# Minibinder mutations against an anti-sigma factor antagonist

The target was the anti-sigma factor antagonist from Candidatus Marinimicrobia.

Target sequence: MKFENEVLNETLIIRVKDTTFDARGVKQFKRDMFLAISESDFKNIIVNLENVRMVDSTGLGGLLFAKRQTDIRGGRCYLVNPKSRIVSLLKISKLENIFDVVDTEQAALEAIA

Starting binder sequence: MSDREIRAELRVVRRQLSPFGRRLFRRIRRQFRRQGLSLREFLELMQENPDVYNNPENFPDFD

A model of the two together, with the target as the first chain:
């Protein structure tokens, strides 16, 4: 599972570079997040899902894990450009209102500022 | 993981939930079944952060 990570302005940006976000990816996603926590101060998280076409319930659990980290820190958790399959699964799971969904990373950064 | 084990773990998750969270738990379980998603998939979701379901502010349209 490929990720790109960046910390900018109290915000951790995690870019999912694979088309699938599942149990294998979630393990790495959490590891990368724990590493970022040890190396940086941040309170907001942006998860860029623009390349992701497939997500399962473990993947959704990973997004909830990110939400928990922002709640602990008093920040916001944004999902960037989730495709219709992901949006549908969020709705089925009653999680659509838990996350802030935006079209671009820039939109998320502007909302945080 | 067997069905028995999955159901046992779901009982553990459910015990962490408020009365509000338990209503959501039932609703989401029903939606997973309707959409053909397995009981294992439901457990994998509900185990990650059960506390999110206890806060009614996260679910303004539920009731």
């Amino acid at each position: 599972m490929k990720f790109e990570n960046e910390v900018l302005n109290e915000t951790l940006i995690i870019r999912v570079k694979d088309t699938t976000f599942d149990a294998r990816g979630v393990k790495q996603f959490k590891r990368d997040m724990f590493l970022a926590i040890s190396e940086s101060d941040f309170k907001n998280i942006i998860v860029n899902l623009e390349n992701v076409r497939m997500v399962d319930s473990t993947g959704l659990g990973g997004l909830l894990f990110a939400k928990r980290q922002t709640d602990i820190r008093g920040g916001r958790c944004y999902l960037v450009n989730p495709k219709s399959r992901i949006v549908s699964l969020l709705k089925i799971s009653k999680l659509e209102n838990i996350f802030d969904v935006v079209d671009t990373e820039q939109a998320a950064l502007e909302a945080i500022a | 993981m067997s069905d028995r084990e999955i159901r046992a773990e779901l009982r553990v998750v459910r015990r962490q939930l408020s009365p509000f969270g338990r209503r959501l738990f039932r609703r989401i379980r029903r939606q997973f079944r309707r959409q053909g998603l397995s009981l294992r998939e439901f457990l994998e979701l509900m185990q990650e952060n059960p506390d999110v379901y206890n806060n009614p502010e996260n679910f303004p349209d539920f009731d």

All structures and binding outcomes were predicted from modeled interfaces, and none was measured.

## Trial 1: N to L at position 58

The starting design was the first template. Its loop residue N58, which lay against target I98, was replaced by L. The mutant ranked lower and was discarded. It could not be placed reliably on the target, leaving no contacts to explain why a hydrophobic residue fared poorly beside I98.

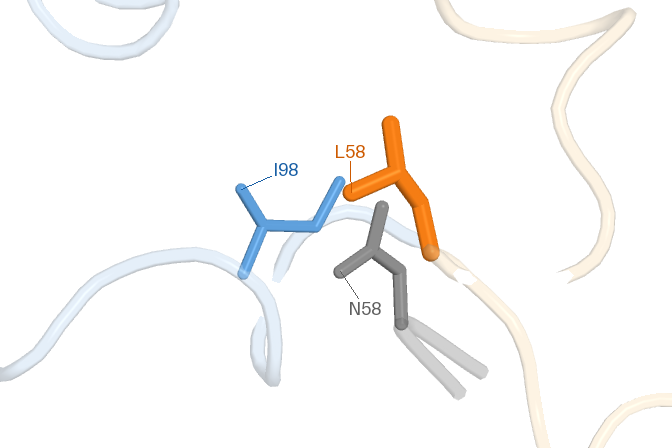
Binder N to L at position 58 near target I98, with the old side chain gray, the new one orange and target residues blue. The close-ups each come from a single predicted structure, whose polar contacts are dashed; the text counts only contacts that most of the models share.

## Trial 2: I to V at position 28 and Q to E at position 35

In binder helix 2, I28 rested on target S93 and K94, and Q35 on target I92. Predicted binding was improved, and the double mutant became the template. V28 and E35 kept the same partners, while binder Y53 gained a hydrogen bond to the target S93 backbone. The smaller valine may have let the binder settle differently, but neither mutation was tested alone.

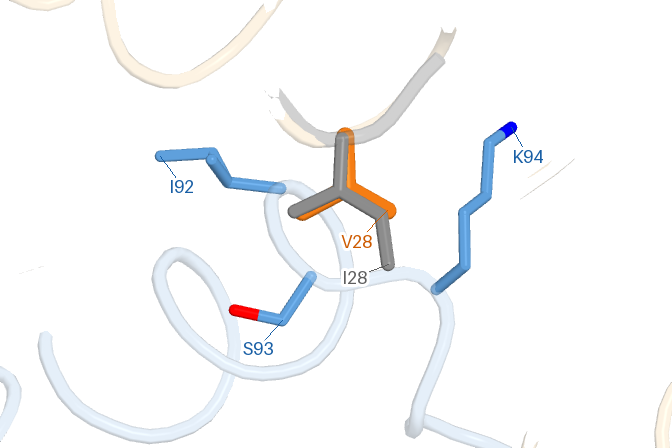
Binder I to V at position 28, with target I92, S93 and K94.

## Trial 3: S to T at position 18 and R to E at position 27

Binder loop residue S18 had no lasting target contact, while R27 in helix 2 held its positive charge near target K94. The pair was expected to help and was carried forward. T18 stayed off the interface, and E27 only grazed K94. Relief of charge repulsion was the likeliest reason, although a contribution from T18 could not be excluded.

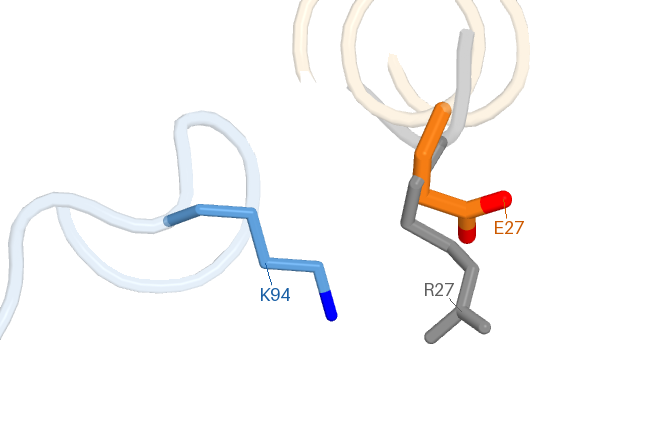
Binder R to E at position 27, with target K94.

## Trial 4: N to Y at position 58

Binder N58, the loop residue beside target I98, was changed to Y. This mutation was predicted to be advantageous and entered the template. Y58 lay against target K67 and I98 and hydrogen-bonded to target D71. Binder D51 gained a salt bridge with target R68, although binder E48 lost one with target K30. Tyrosine probably suited this mixed surface because its ring could cover nonpolar atoms while its hydroxyl reached the carboxylate.

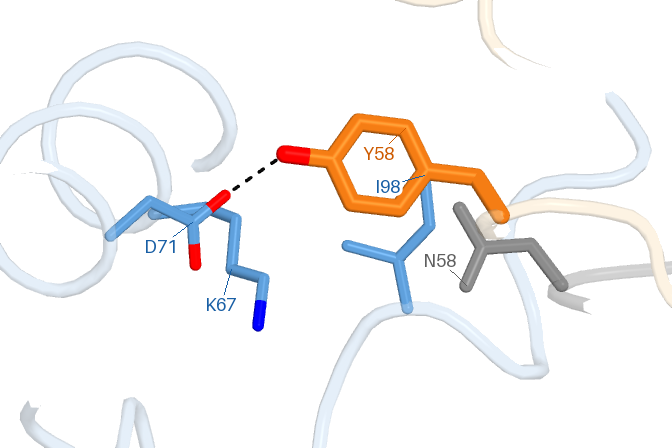
Binder N to Y at position 58, with target K67, D71 and I98.

## Trial 5: Y to Q at position 53 and F to H at position 59

Y53 in binder helix 4 hydrogen-bonded to the target S93 backbone and leaned on target L95. Binder loop residue F59 covered target K94 and L95. Predicted binding was greatly reduced, so the template was kept. Q53 made no persistent contact, whereas H59 still touched L95 and bonded to the K94 backbone. That pointed to the loss of Y53 as the larger cost, though this trial could not separate the two.

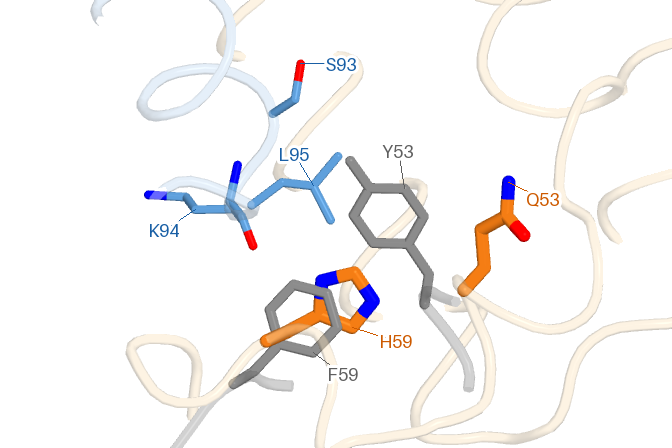
Binder Y to Q at position 53 and F to H at position 59, with target S93, K94 and L95.

## Trial 6: Q to F at position 31 and L to V at position 45

Q31 in binder helix 2 touched target I92, and L45 in helix 3 lightly brushed target S57, L60, L64, S93 and L95. The combination was predicted to be severely damaging and was dropped. No dependable binding arrangement emerged. Valine might have left a central gap, or phenylalanine might have crowded I92, but no contacts were available to decide.

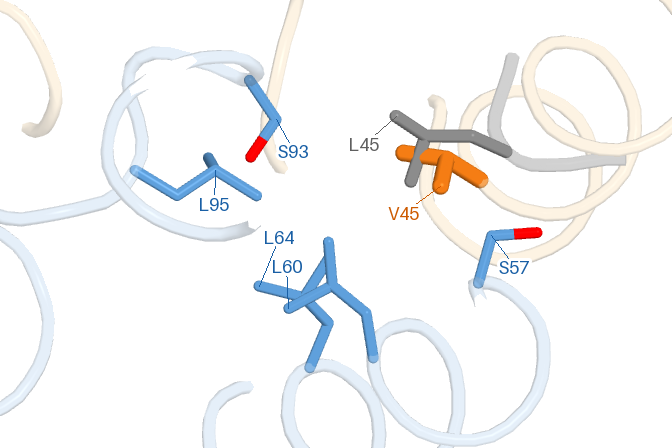
Binder L to V at position 45, with target S57, L60, L64, S93 and L95.

## Trial 7: F to M at position 59

Binder F59, lying over target K94 and L95, was replaced by M. The mutant ranked far lower and was set aside. M59 touched only K94, and binder E44 lost its hydrogen bond to target T58. A flexible hydrophobic chain was apparently a poor substitute for a flat, rigid ring.

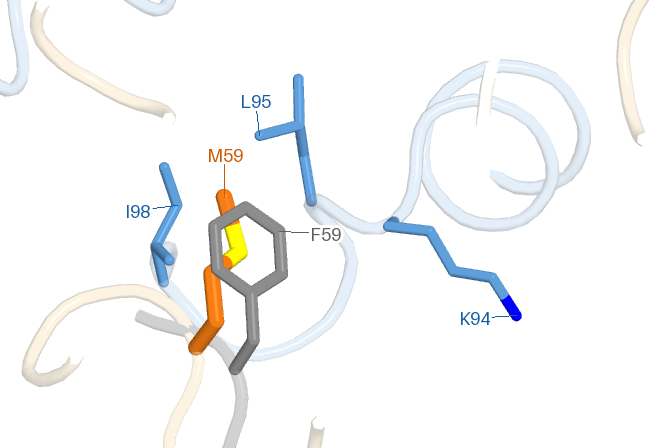
Binder F to M at position 59, with target K94, L95 and I98.

## Trial 8: E to I at position 44

E44 in binder helix 3 hydrogen-bonded to target T58. Exchanging it for I was predicted to be helpful, and this design became the template. I44 sat against target S57, and binder E41 gained hydrogen bonds to that serine's side chain and backbone, despite nearing the like charge of target D56. Removing a carboxylate that was costly to bury may have let the helix seat more closely.

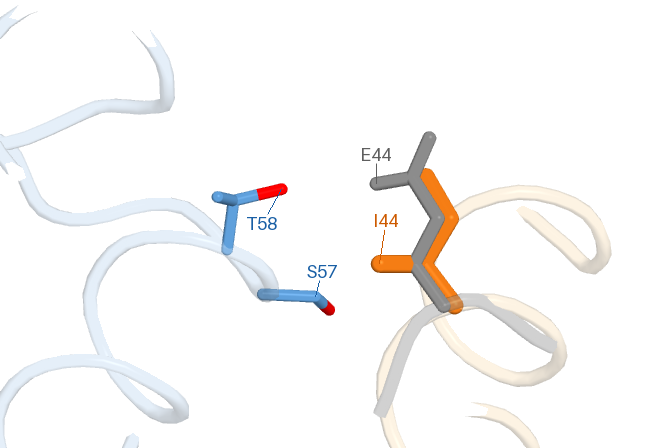
Binder E to I at position 44, with target S57 and T58.

## Trial 9: Y to I at position 58 and F to Y at position 59

Binder Y58 contacted target K67, D71 and I98, with a hydrogen bond to D71, while binder F59 rested on target K94. Predicted binding was essentially unchanged, and the template stayed. I58 reached only I98, but Y59 kept the K94 contact and added a hydrogen bond to its backbone. A gain at position 59 may have offset a loss at 58.

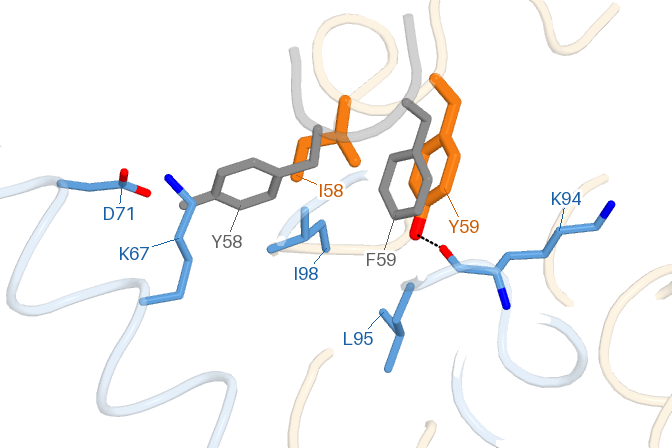
Binder Y to I at position 58 and F to Y at position 59, with target K67, D71, K94, L95 and I98.

## Trial 10: V to E at position 52 and Y to E at position 53

In binder helix 4, V52 touched target L64, and Y53 engaged target L95 and the S93 backbone. These mutations were expected to hurt badly and were rejected. The binder's placement became uncertain. Two carboxylates facing leucines would probably have been expensive to strip of water, though their separate effects were unknown.

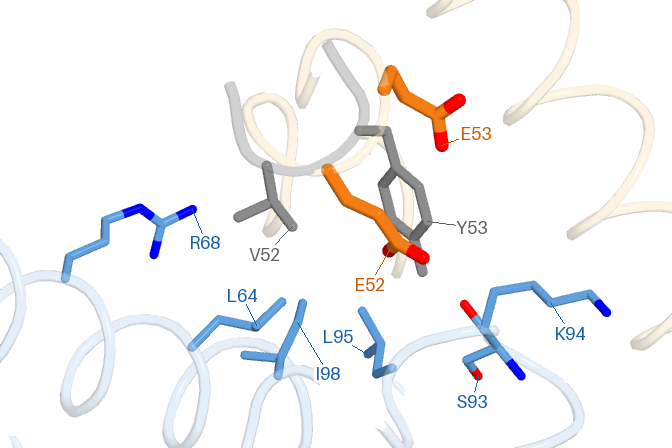
Binder V to E at position 52 and Y to E at position 53, overlaid on the earlier design's pose, with target L64, R68, S93, K94, L95 and I98.

## Trial 11: F to L at position 32

F32 in binder helix 2 spanned target I92 and S93. With L in its place, predicted binding was sharply reduced, and F32 was retained. L32 reached only I92. Binder F42 picked up S93, but binder I44 lost its contact with target S57 and binder E41 lost a hydrogen bond there. The larger ring may therefore have both covered the target and positioned helix 3.

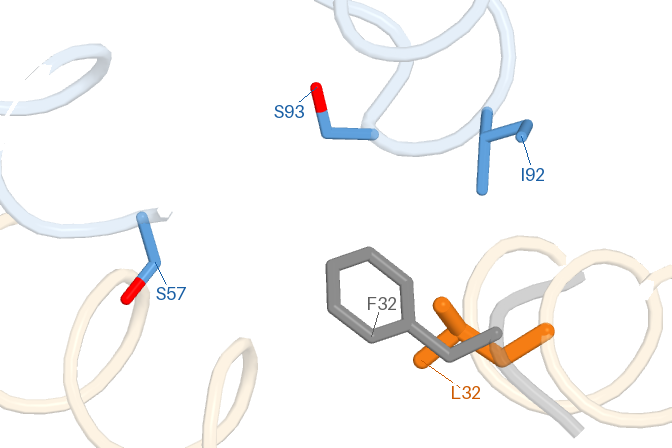
Binder F to L at position 32, with target S57, I92 and S93.

## Trial 12: Y to D at position 58

Binder Y58, which bridged target K67, D71 and I98, was changed to D. The variant ranked lower and was not kept. D58 touched only I98, and binder E41 lost two hydrogen bonds to target S57. Aspartate was probably too short to replace the ring, and its charge was a poor match for D71.

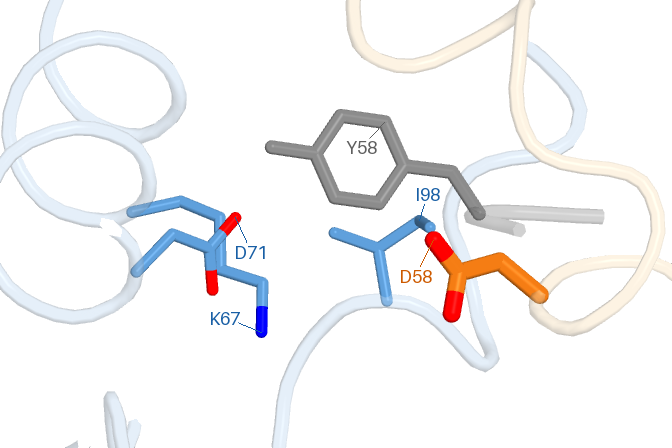
Binder Y to D at position 58, with target K67, D71 and I98.

## Trial 13: L to Y at position 24

L24 in binder helix 2 lay along target K94. Tyrosine here was predicted to be harmful, leaving the template as it was. Y24 bonded to the target S93 backbone, while binder Y53 lost its own bond to that backbone. The bond from binder N49 to target R68 and the contact of binder V52 with target L64 also disappeared. The new tyrosine seemed to compete with Y53 and displace helix 4.

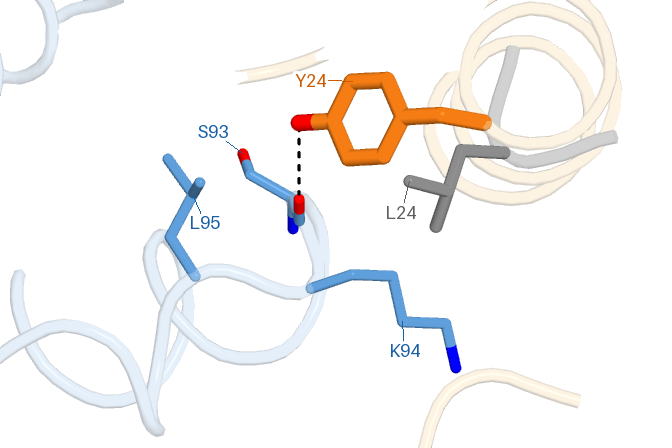
Binder L to Y at position 24, with target S93, K94 and L95.

## Trial 14: E to N at position 41 and D to T at position 51

E41 in binder helix 3 made several hydrogen bonds to target S57, close to target D56. D51 in binder helix 4 formed a salt bridge with target R68. Predicted binding was reduced, and neither mutation was adopted. N41 bonded to S57 only through its own backbone, T51 had no regular partner, and binder N49 released R68. These losses apparently outweighed any relief of repulsion from D56.

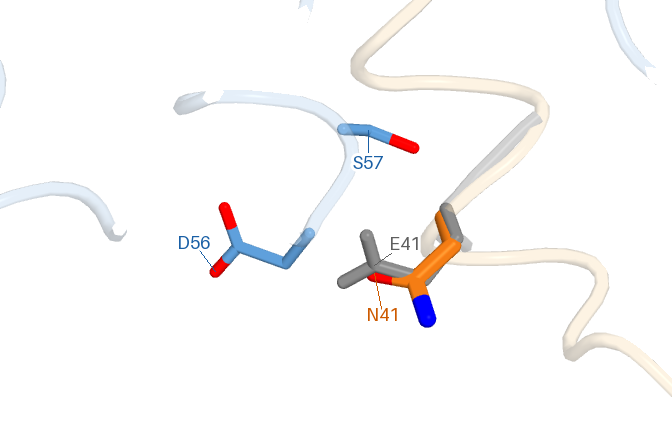
Binder E to N at position 41, with target D56 and S57.

## Trial 15: D to E at position 51 and Y to I at position 58

Binder D51 paired with target R68, and binder Y58 reached target K67, D71 and I98. The double mutant ranked lower, so the template stood. E51 held no stable contact despite keeping the charge, I58 touched only I98, and binder N49 again lost R68. The salt bridge may have depended on side-chain length, although the missing tyrosine could also have explained the decline.

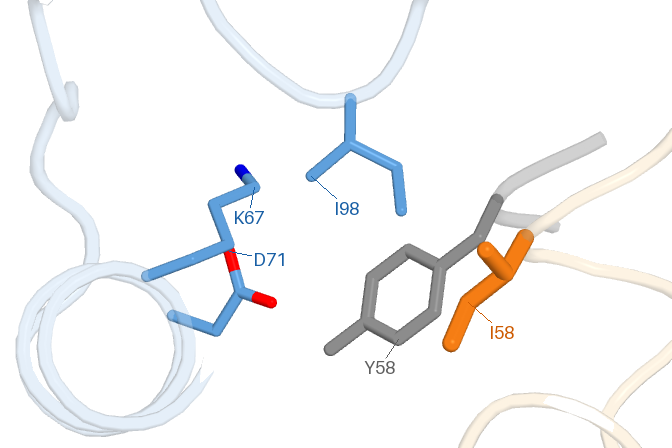
Binder Y to I at position 58, with target K67, D71 and I98.

## Trial 16: F to H at position 59

Binder F59, resting on target K94, was changed to H, this time alone. The mutation was predicted to be tolerated but offered no clear gain and was not adopted. H59 bonded to the K94 backbone, and binder P60 came against target N97. Taken with the Y and M variants, this suggested that an aromatic ring mattered more than hydrophobicity. It also implicated position 53 in trial 5, though the templates differed.

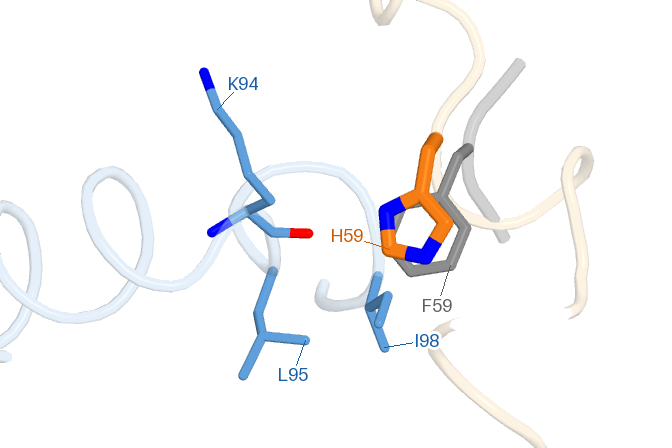
Binder F to H at position 59, with target K94, L95 and I98.

## Trial 17: E to S at position 41 and Y to L at position 53

Binder E41 hydrogen-bonded to target S57, and binder Y53 engaged target S93 and L95. The pair was predicted to be highly damaging and was discarded. S41 kept only the bond made by its backbone, L53 lost steady contact, and binder V52 left target L64. New salt bridges, from binder E27 to target K94 and binder E48 to target K30, did not compensate. Both replacements probably lacked the necessary reach, but their shares of the loss were unresolved.

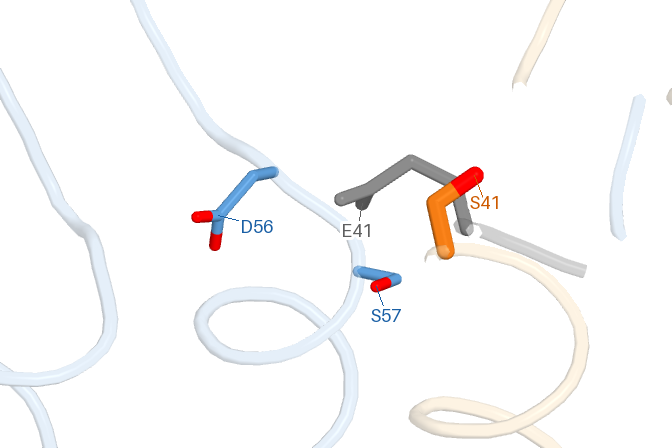
Binder E to S at position 41, with target D56 and S57.

## Trial 18: D to E at position 61

Binder loop residue D61 only skimmed target N97. Lengthening it to E was predicted to be harmless, with no clear benefit, and the template was retained. E61 made no consistent contact, as might be expected at the rim of the interface.

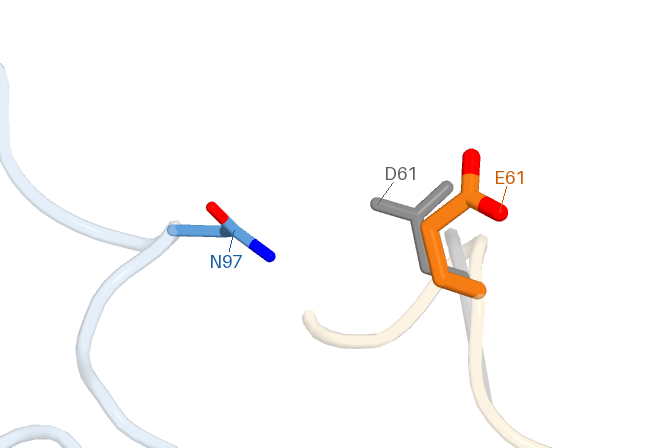
Binder D to E at position 61, with target N97.

## Final design

The best design came from trial 8 and ranked far higher than the start, with a confidently predicted interface. It carried S to T at position 18, R to E at 27, I to V at 28, Q to E at 35, E to I at 44 and N to Y at 58.

Final binder sequence: MSDREIRAELRVVRRQLTPFGRRLFREVRRQFRREGLSLREFLILMQENPDVYNNPEYFPDFD

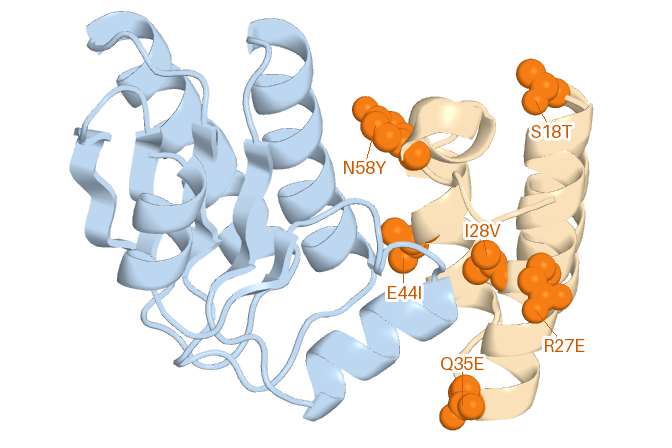
The final complex, with the target pale blue, the binder pale orange and side chains that differ from the start as orange spheres.

## What the predictions favored

The predictions favored aromatic binder residues along the target surface from I92 to I98. These were F32 over I92 and S93, a ring (F, H or perhaps Y) at 59 beside K94, and Y58 linking I98 to K67 and D71. Binder Y53, which covered target L95 and bonded to the S93 backbone, also appeared central, although it was only ever replaced alongside another mutation.

Near target S57, isoleucine was preferred to glutamate at binder position 44. Paired mutations gave less direct support for other binder residues: E41 to bond with S57, D51 to pair with target R68, and hydrophobic L45 and V52 against target L60 and L64.

The predictions argued against nonaromatic replacements for the binder's interface rings, a competing tyrosine at position 24, acidic residues facing the target's leucines and, probably, a positive charge beside target K94.